A lone tryptophan lies on a strand among the many acidic side chains of a site on the DUF3846 domain-containing protein from Dietzia, the target of the nanobody considered here.

The target sequence is: MGTTGLLVGADGTLAAVTVAQANGSHLASMYSHIGCRTVDVISVSTNAGTLDVWVDDEGAFTAAQNVIMSAVLTALTGHSALTFGNALILTSNDEGETLSLTAEQRHLITEVHKVAQAIPGVQDEIEAATLDAILAGRY

The starting nanobody is: EVQLVESGGGVVQPGGSLRLSCVASRITSRLLVMAWYRQTPGNQRDWLATIHRQGGTKYADSVKGRFTVSRDNAKNTVYLQMNSLRPEDTALYYCRDTLGDYWGQGTLVTVSS

In silico complex, binder last:
């Protein structure tokens, strides 16, 4: 039985994913879904509860900007946010333990993701960020 | 791998204060989510407080307003400031790296007259 979340790809995709535990930790599975060796987390409070956005800790140096995830975070927080690489969204309890997204949380993320995709010029920004990553040898 | 060492426990009178420290070593992680728990004999560990690397905090109702968790990321240290201590706060106090599920050995706090 795995912990279920949403993966927001730097290519603009949104996919349901299962994050496994090994030895009481989700880390190995997070590394696999994100494609990294170390993670960082951006936690945001929403009306649907806490969302934890897991990203590559070194992503600003190694990966393309995630334009969609950045737009989603800006919409949710009201502040400019930049993210890089694939972003894995889960939730947590007050103790800080990683939990599956609720149906309400999945709905919120899906809706804000759809809105972000509709922003004029967003596809061009995704393509530009991907090209920059390729030219830097990060792809 | 993370090794956690708690310190700062001791004997204090009711109404007193103590500051616990949790120092992390052998660090292969950024200590993104750290927490404090306590345990009395015959009971499960009780969650007290959580702190995220960015500074966000959560507290159990039983300690809210009396305990404050903080961190010094440059020192890889998390603190628990305990004020207005009561005899029922007597316990073994543990810190935890929640993401990696690593625990310290604990530090004993005794609140007695």
């Amino acid at each position: 039985m795995g912990t279920t979340g949403l993966l927001v790809g730097a290519d603009g995709t949104l996919a349901a994913v299962t994050v496994a535990q090994a030895n009481g930790s989700h880390l190995a599975s997070m590394y696999s879904h994100i494609g990294c060796r170390t993670v960082d987390v951006i936690s945001v409070s929403t009306n649907a509860g806490t969302l934890d956005v897991w990203v590559d800790d070194e992503g600003a140096f190694t990966a393309a900007q995630n334009v969609i995830m950045s737009a989603v975070l800006t919409a949710l927080t009201g502040h400019s946010a930049l993210t890089f690489g694939n972003a894995l969204i889960l939730t947590s309890n007050d103790e800080g333990e990683t939990l599956s997204l609720t149906a309400e949380q999945r709905h919120l993320i899906t809706e804000v993701h759809k809105v972000a995709q509709a922003i004029p010029g967003v596809q061009d920004e995704i393509e530009a960020a991907t090209l920059d990553a390729i030219l830097a040898g990060r792809y | 791998e993370v090794q956690l060492v708690e310190s700062g426990g001791g004997v204090v009178q009711p109404g007193g204060s103590l500051r616990l420290s949790c120092v992390a070593s052998r660090i292969t992680s950024r200590l993104l989510v750290m927490a404090w728990y306590r345990q009395t004999p015959g009971n499960q560990r009780d969650w007290l407080a959580t702190i995220h690397r960015q500074g966000g905090t959560k507290y159990a109702d039983s300690v809210k307003g009396r305990f404050t968790v903080s961190r010094d990321n440059a020192k890889n240290t998390v603190y628990l400031q305990m004020n207005s201590l009561r005899p029922e706060d007597t316990a073994l106090y543990y810190c935890r790296d929640t993401l990696g599920d690593y625990w310290g050995q604990g530090t004993l706090v005794t609140v007695s007259s």

All structures and effects are computed, and none is measured experimentally. Residues are numbered sequentially along each chain, without an antibody numbering scheme. Each candidate is compared with the baseline, the best design so far.

The first candidate changes leucine 32 to lysine in the nanobody's CDR1, and predicted binding is weaker. Leucine rests against target Val39, Asp40 and Val41, whereas lysine leaves both valines and forms salt bridges with Asp40 and Asp57. The charge pairs apparently do not repay the lost hydrophobic contact.

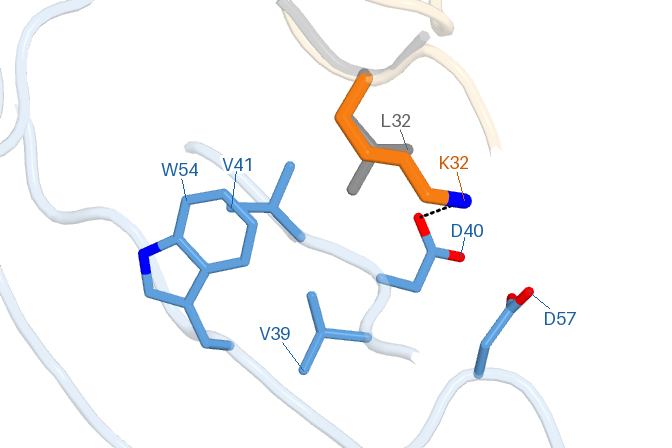
Leucine 32 to lysine, with the old side chain gray, the new one orange, and target Val39, Asp40, Val41 and Asp57 blue. In every panel, a dashed line is a polar contact in that particular model; the description keeps to bonds found in a majority of the models.

Combining leucine 32 to threonine with leucine 99 to phenylalanine in CDR3 ranks far lower. Leu99 originally lies against target Leu27 and Trp54, but this candidate cannot be placed reliably on the target, and neither substitution can be blamed alone.

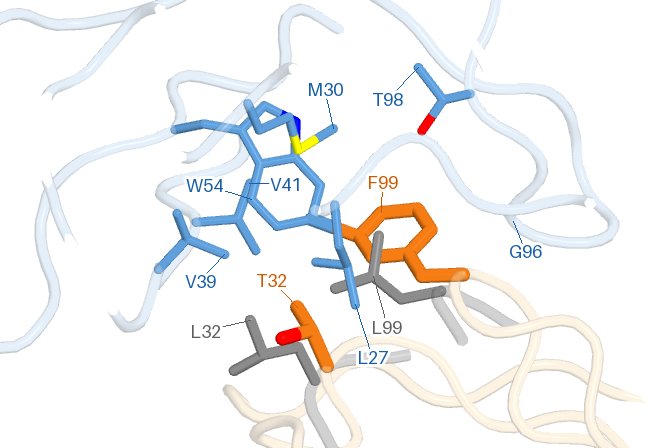
Leucine 32 to threonine and leucine 99 to phenylalanine, near target Leu27, Val39, Val41 and Trp54.

Changing leucine 99 to proline improves predicted binding. Proline keeps the contacts with target Leu27 and Trp54 and the backbone hydrogen bond to Ser25, and adds a main-chain bond with His26. Elsewhere, binder Arg53 gains a salt bridge to target Asp40. The ring may hold CDR3 in a suitable shape, and this candidate becomes the baseline.

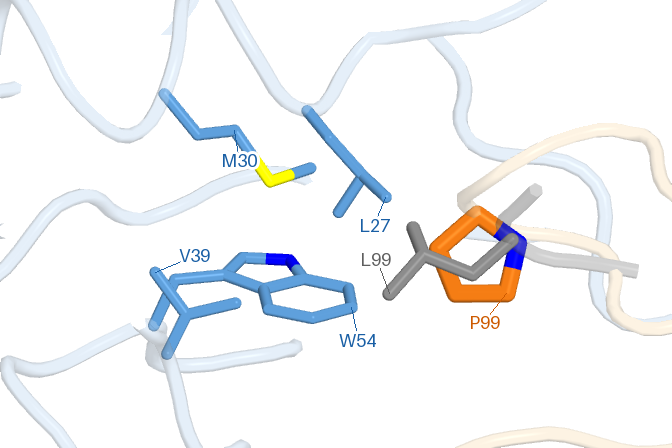
Leucine 99 to proline, near target Leu27 and Trp54.

With lysine 58 to asparagine in CDR2, predicted binding is essentially unchanged, so the baseline stays. The salt bridge to target Asp94 gives way to a hydrogen bond with that residue's backbone, which suggests that the charge is dispensable.

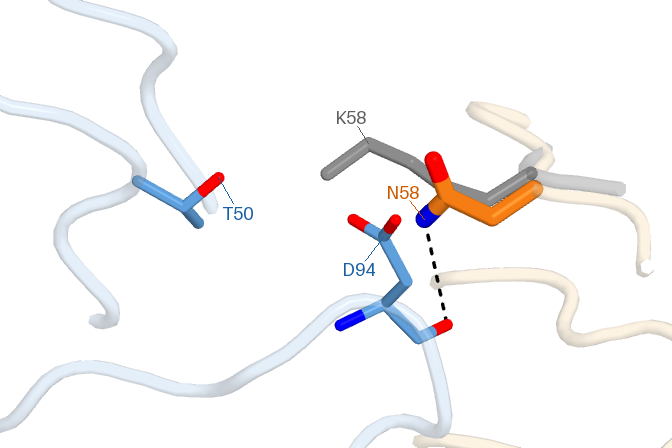
Lysine 58 to asparagine, beside target Thr50 and Asp94.

Threonine 50 to asparagine in CDR2, together with glycine 100 to glutamine in CDR3, reduces predicted binding. Asparagine preserves the hydrogen bonds to the backbone of target Asp94 and Glu95, but neither it nor binder Tyr37 now packs against Glu95. A looser fit on this loop may outweigh glutamine's new contact with target Leu27, although the two effects are not separated.

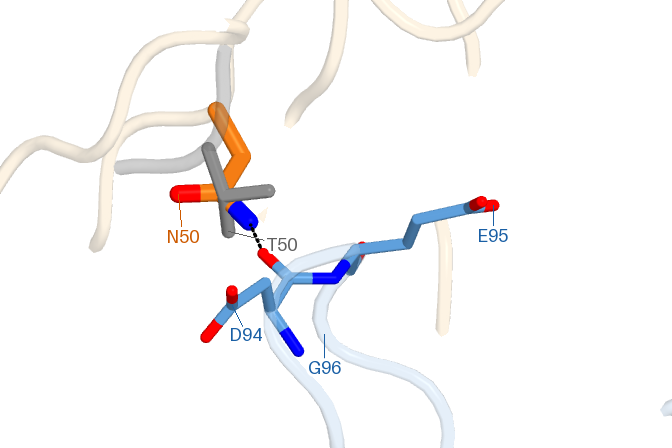
Threonine 50 to asparagine, against target Asp94, Glu95 and Gly96.

Predicted binding is much weaker for threonine 50 to histidine alone. No dependable arrangement of the complex emerges, plausibly because the ring is too bulky where threonine closely approaches the target backbone.

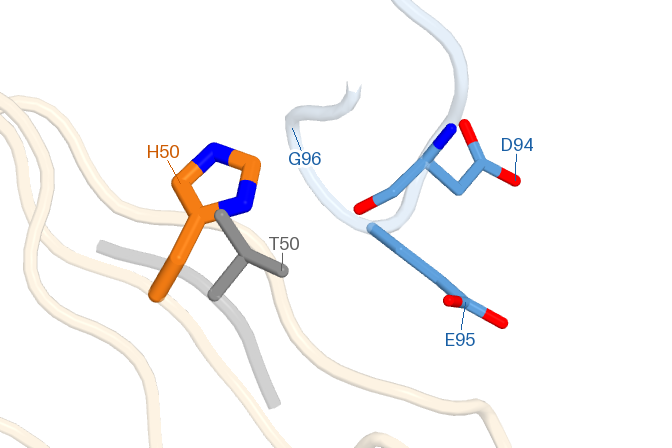
Threonine 50 to histidine, facing target Asp94, Glu95 and Gly96.

Aspartate 101 to glutamate in CDR3 leaves the ranking about level and is not retained. Both acids touch target Gly24, and the extra length finds no new partner.

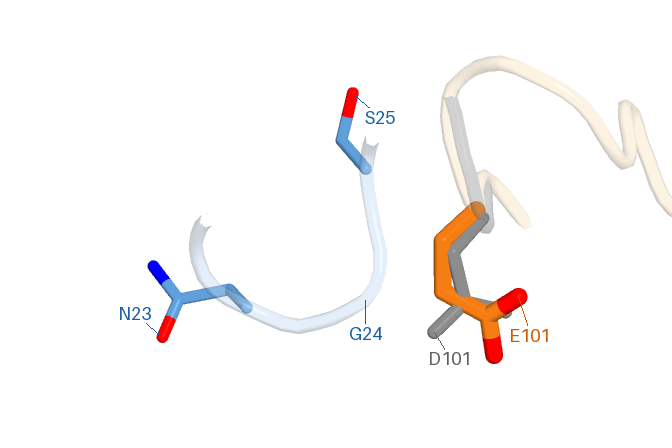
Aspartate 101 to glutamate, beside target Asn23, Gly24 and Ser25.

The next candidate, arginine 96 to isoleucine in CDR3, ranks far lower. Arginine lies against target Glu97 and forms a salt bridge with it, while the shorter, uncharged isoleucine makes no lasting contact. Binder Pro99 also loses its hydrogen bond to target Ser25, so the charge pair may help anchor the whole loop.

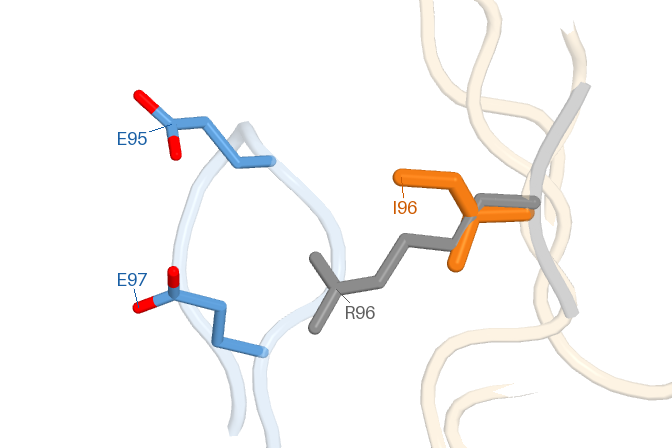
Arginine 96 to isoleucine, near target Glu95 and Glu97.

Lysine 58 to proline makes little difference to predicted binding and is set aside. Proline still touches target Asp94 without a salt bridge, again suggesting that this charge pair contributes little.

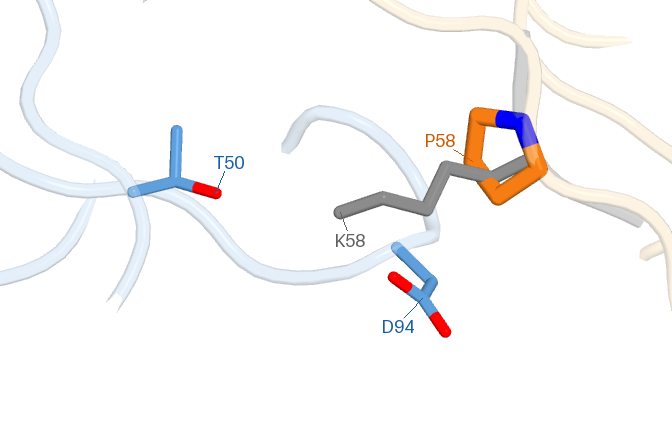
Lysine 58 to proline, beside target Thr50 and Asp94.

Predicted binding is stronger when arginine 30 to lysine in CDR1 accompanies histidine 52 to lysine in CDR2. Lys30 preserves arginine's salt bridge to target Asp57. Where histidine only grazes the target, Lys52 pairs with Asp52 and hydrogen bonds to Ser43 and Ser92, and binder Gln54 gains a hydrogen bond to target Asp40. The contacts point to the reach and charge of Lys52 as a possible cause, but the substitutions are tested only together. Both enter the baseline.

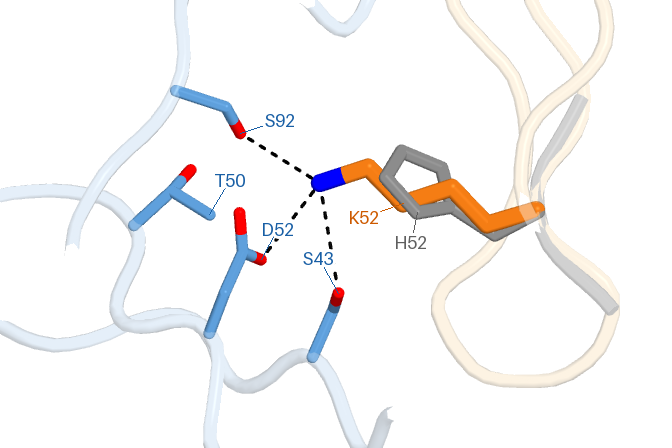
Histidine 52 to lysine, among target Ser43, Asp52 and Ser92.

Reverting proline 99 to leucine now ranks about the same. Leucine covers target Leu27 and Trp54 but loses the hydrogen bond to Ser25. The contacts do not explain why proline's earlier advantage disappears in this background, and the baseline keeps it.

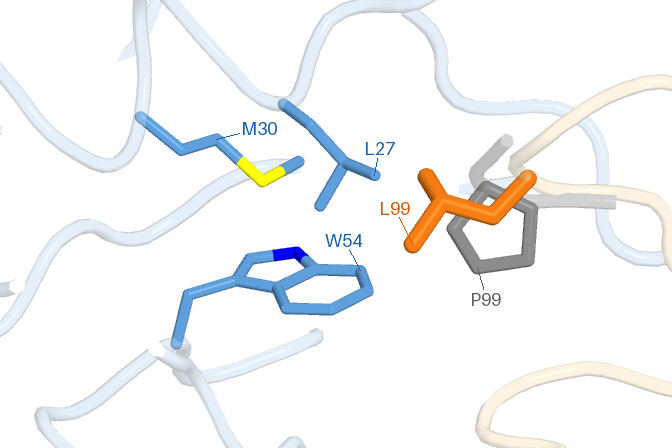
Proline 99 to leucine, near target Leu27, Met30 and Trp54.

Alanine 35 to arginine in CDR1, paired with threonine 98 to tryptophan in CDR3, sharply reduces predicted binding. Alanine scarcely reaches target Glu95, and threonine sits against Gly96 and Glu97. The candidate yields no trustworthy complex, perhaps because one or both large side chains crowd this loop.

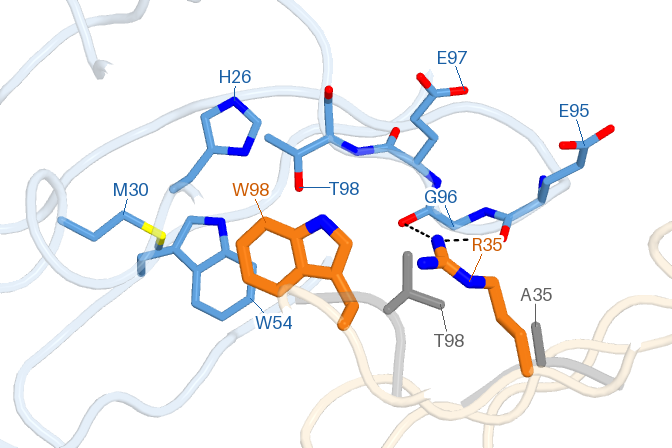
Alanine 35 to arginine and threonine 98 to tryptophan, around target Trp54, Glu95, Gly96 and Glu97.

Threonine 50 to lysine ranks far below the baseline, with no reliable binding geometry. A positive charge might seem suited to target Asp94 and Glu95, but threonine bonds to their backbone, and there is probably too little room for lysine, as for histidine.

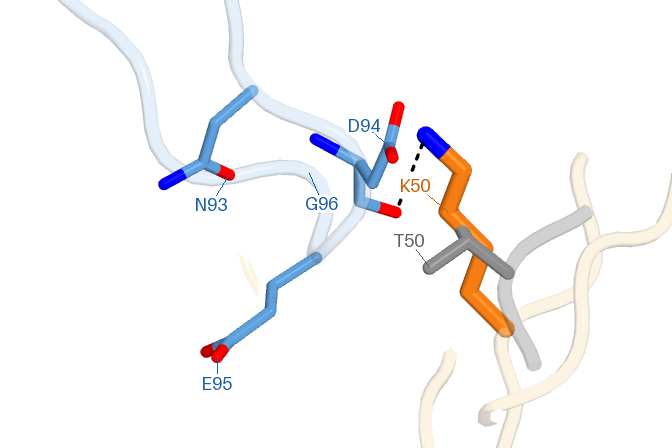
Threonine 50 to lysine, facing target Asn93, Asp94, Glu95 and Gly96.

Changing lysine 52 to leucine and arginine 53 to glycine, both in CDR2, makes predicted binding much weaker. Leucine cannot supply the polar bonds to target Ser43, Ser92 and Asp52, and glycine gives up the salt bridge to Asp40. Losing this network probably explains the result, though each substitution's share is unknown.

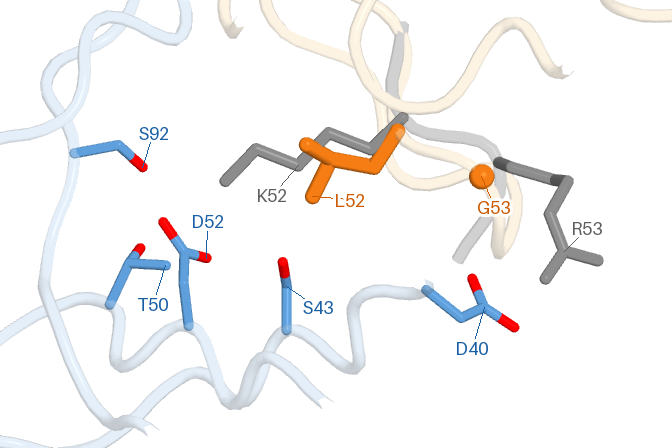
Lysine 52 to leucine and arginine 53 to glycine, near target Asp40, Ser43, Asp52 and Ser92.

Predicted binding holds roughly steady with threonine 98 to serine, which is not carried forward. Serine gives up close packing against target Gly96 and Glu97, so threonine's methyl group appears to matter little.

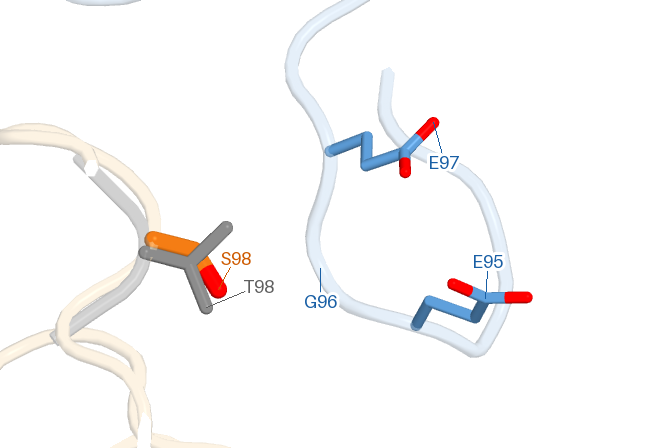
Threonine 98 to serine, beside target Glu95, Gly96 and Glu97.

Glycine 100 to tyrosine ranks higher and gives a new baseline. Glycine merely brushes target Ser25 and Leu27, whereas tyrosine packs against Leu27 with no other contacts altered. Covering this hydrophobic helix residue with an aromatic ring is the likely benefit.

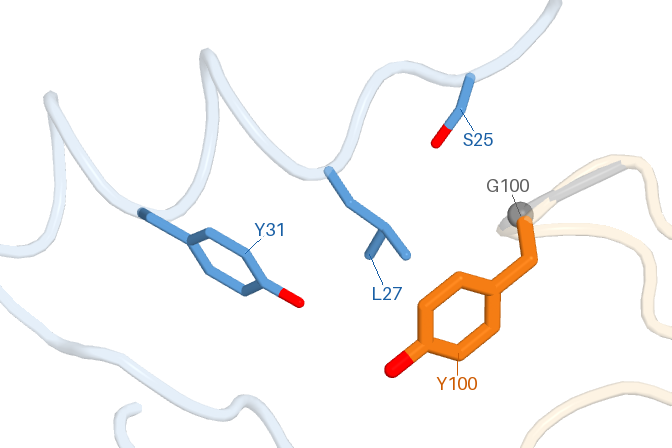
Glycine 100 to tyrosine, near target Ser25, Leu27 and Tyr31.

Proline 99 to serine with tyrosine 100 to leucine weakens predicted binding. Both new residues touch target Leu27, and serine keeps the backbone bond to Ser25, but position 99 no longer reaches Trp54. That loss or the removal of the aromatic ring may be responsible, and a new salt bridge from binder Arg96 to target Glu95 does not compensate.

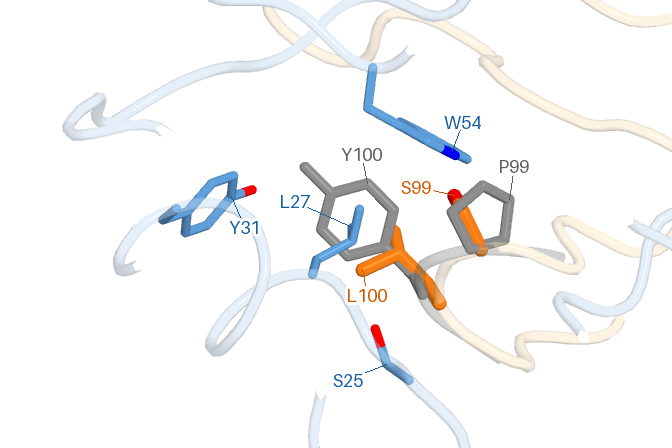
Proline 99 to serine and tyrosine 100 to leucine, near target Ser25, Leu27, Tyr31 and Trp54.

The best design therefore carries arginine 30 to lysine, histidine 52 to lysine, leucine 99 to proline and glycine 100 to tyrosine. It ranks far higher than the starting nanobody, and its interface is predicted with confidence.

Its sequence is: EVQLVESGGGVVQPGGSLRLSCVASRITSKLLVMAWYRQTPGNQRDWLATIKRQGGTKYADSVKGRFTVSRDNAKNTVYLQMNSLRPEDTALYYCRDTPYDYWGQGTLVTVSS

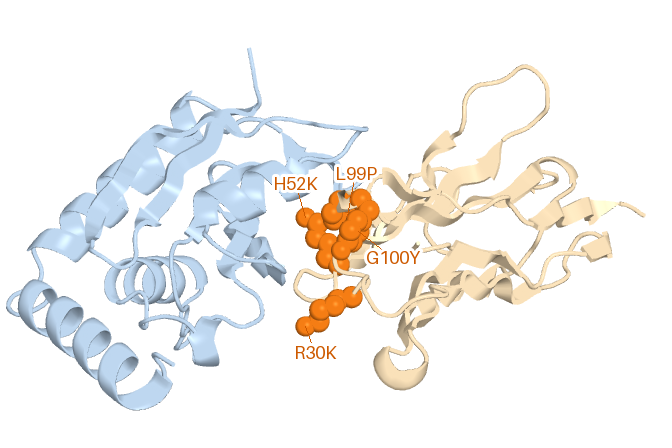
The final complex, with the target pale blue, the binder pale orange and the substituted side chains as orange spheres.

Against this target, the predictions favor positive charge at particular places: binder Arg96 opposite target Glu97, and Lys52 reaching target Asp52, Ser43 and Ser92. Either arginine or lysine at binder position 30 pairs with target Asp57, while position 58 can do without its charge. They also favor nonpolar cover, with binder Leu32 on target Val39, proline or leucine at 99 on target Leu27 and Trp54, and Tyr100 on the same Leu27.

The target loop from Asp94 to Glu97, which also meets framework Tyr37 and Trp47 of the binder, is best matched in the models by small hydroxyl side chains: threonine at 50 and threonine or serine at 98. The predictions disfavor added bulk against this loop, lysine in place of Leu32, and removal of Arg96 or of the Lys52 and Arg53 pair. Although the site is acidic, a positive side chain appears to help only where it has room and sacrifices no hydrophobic packing.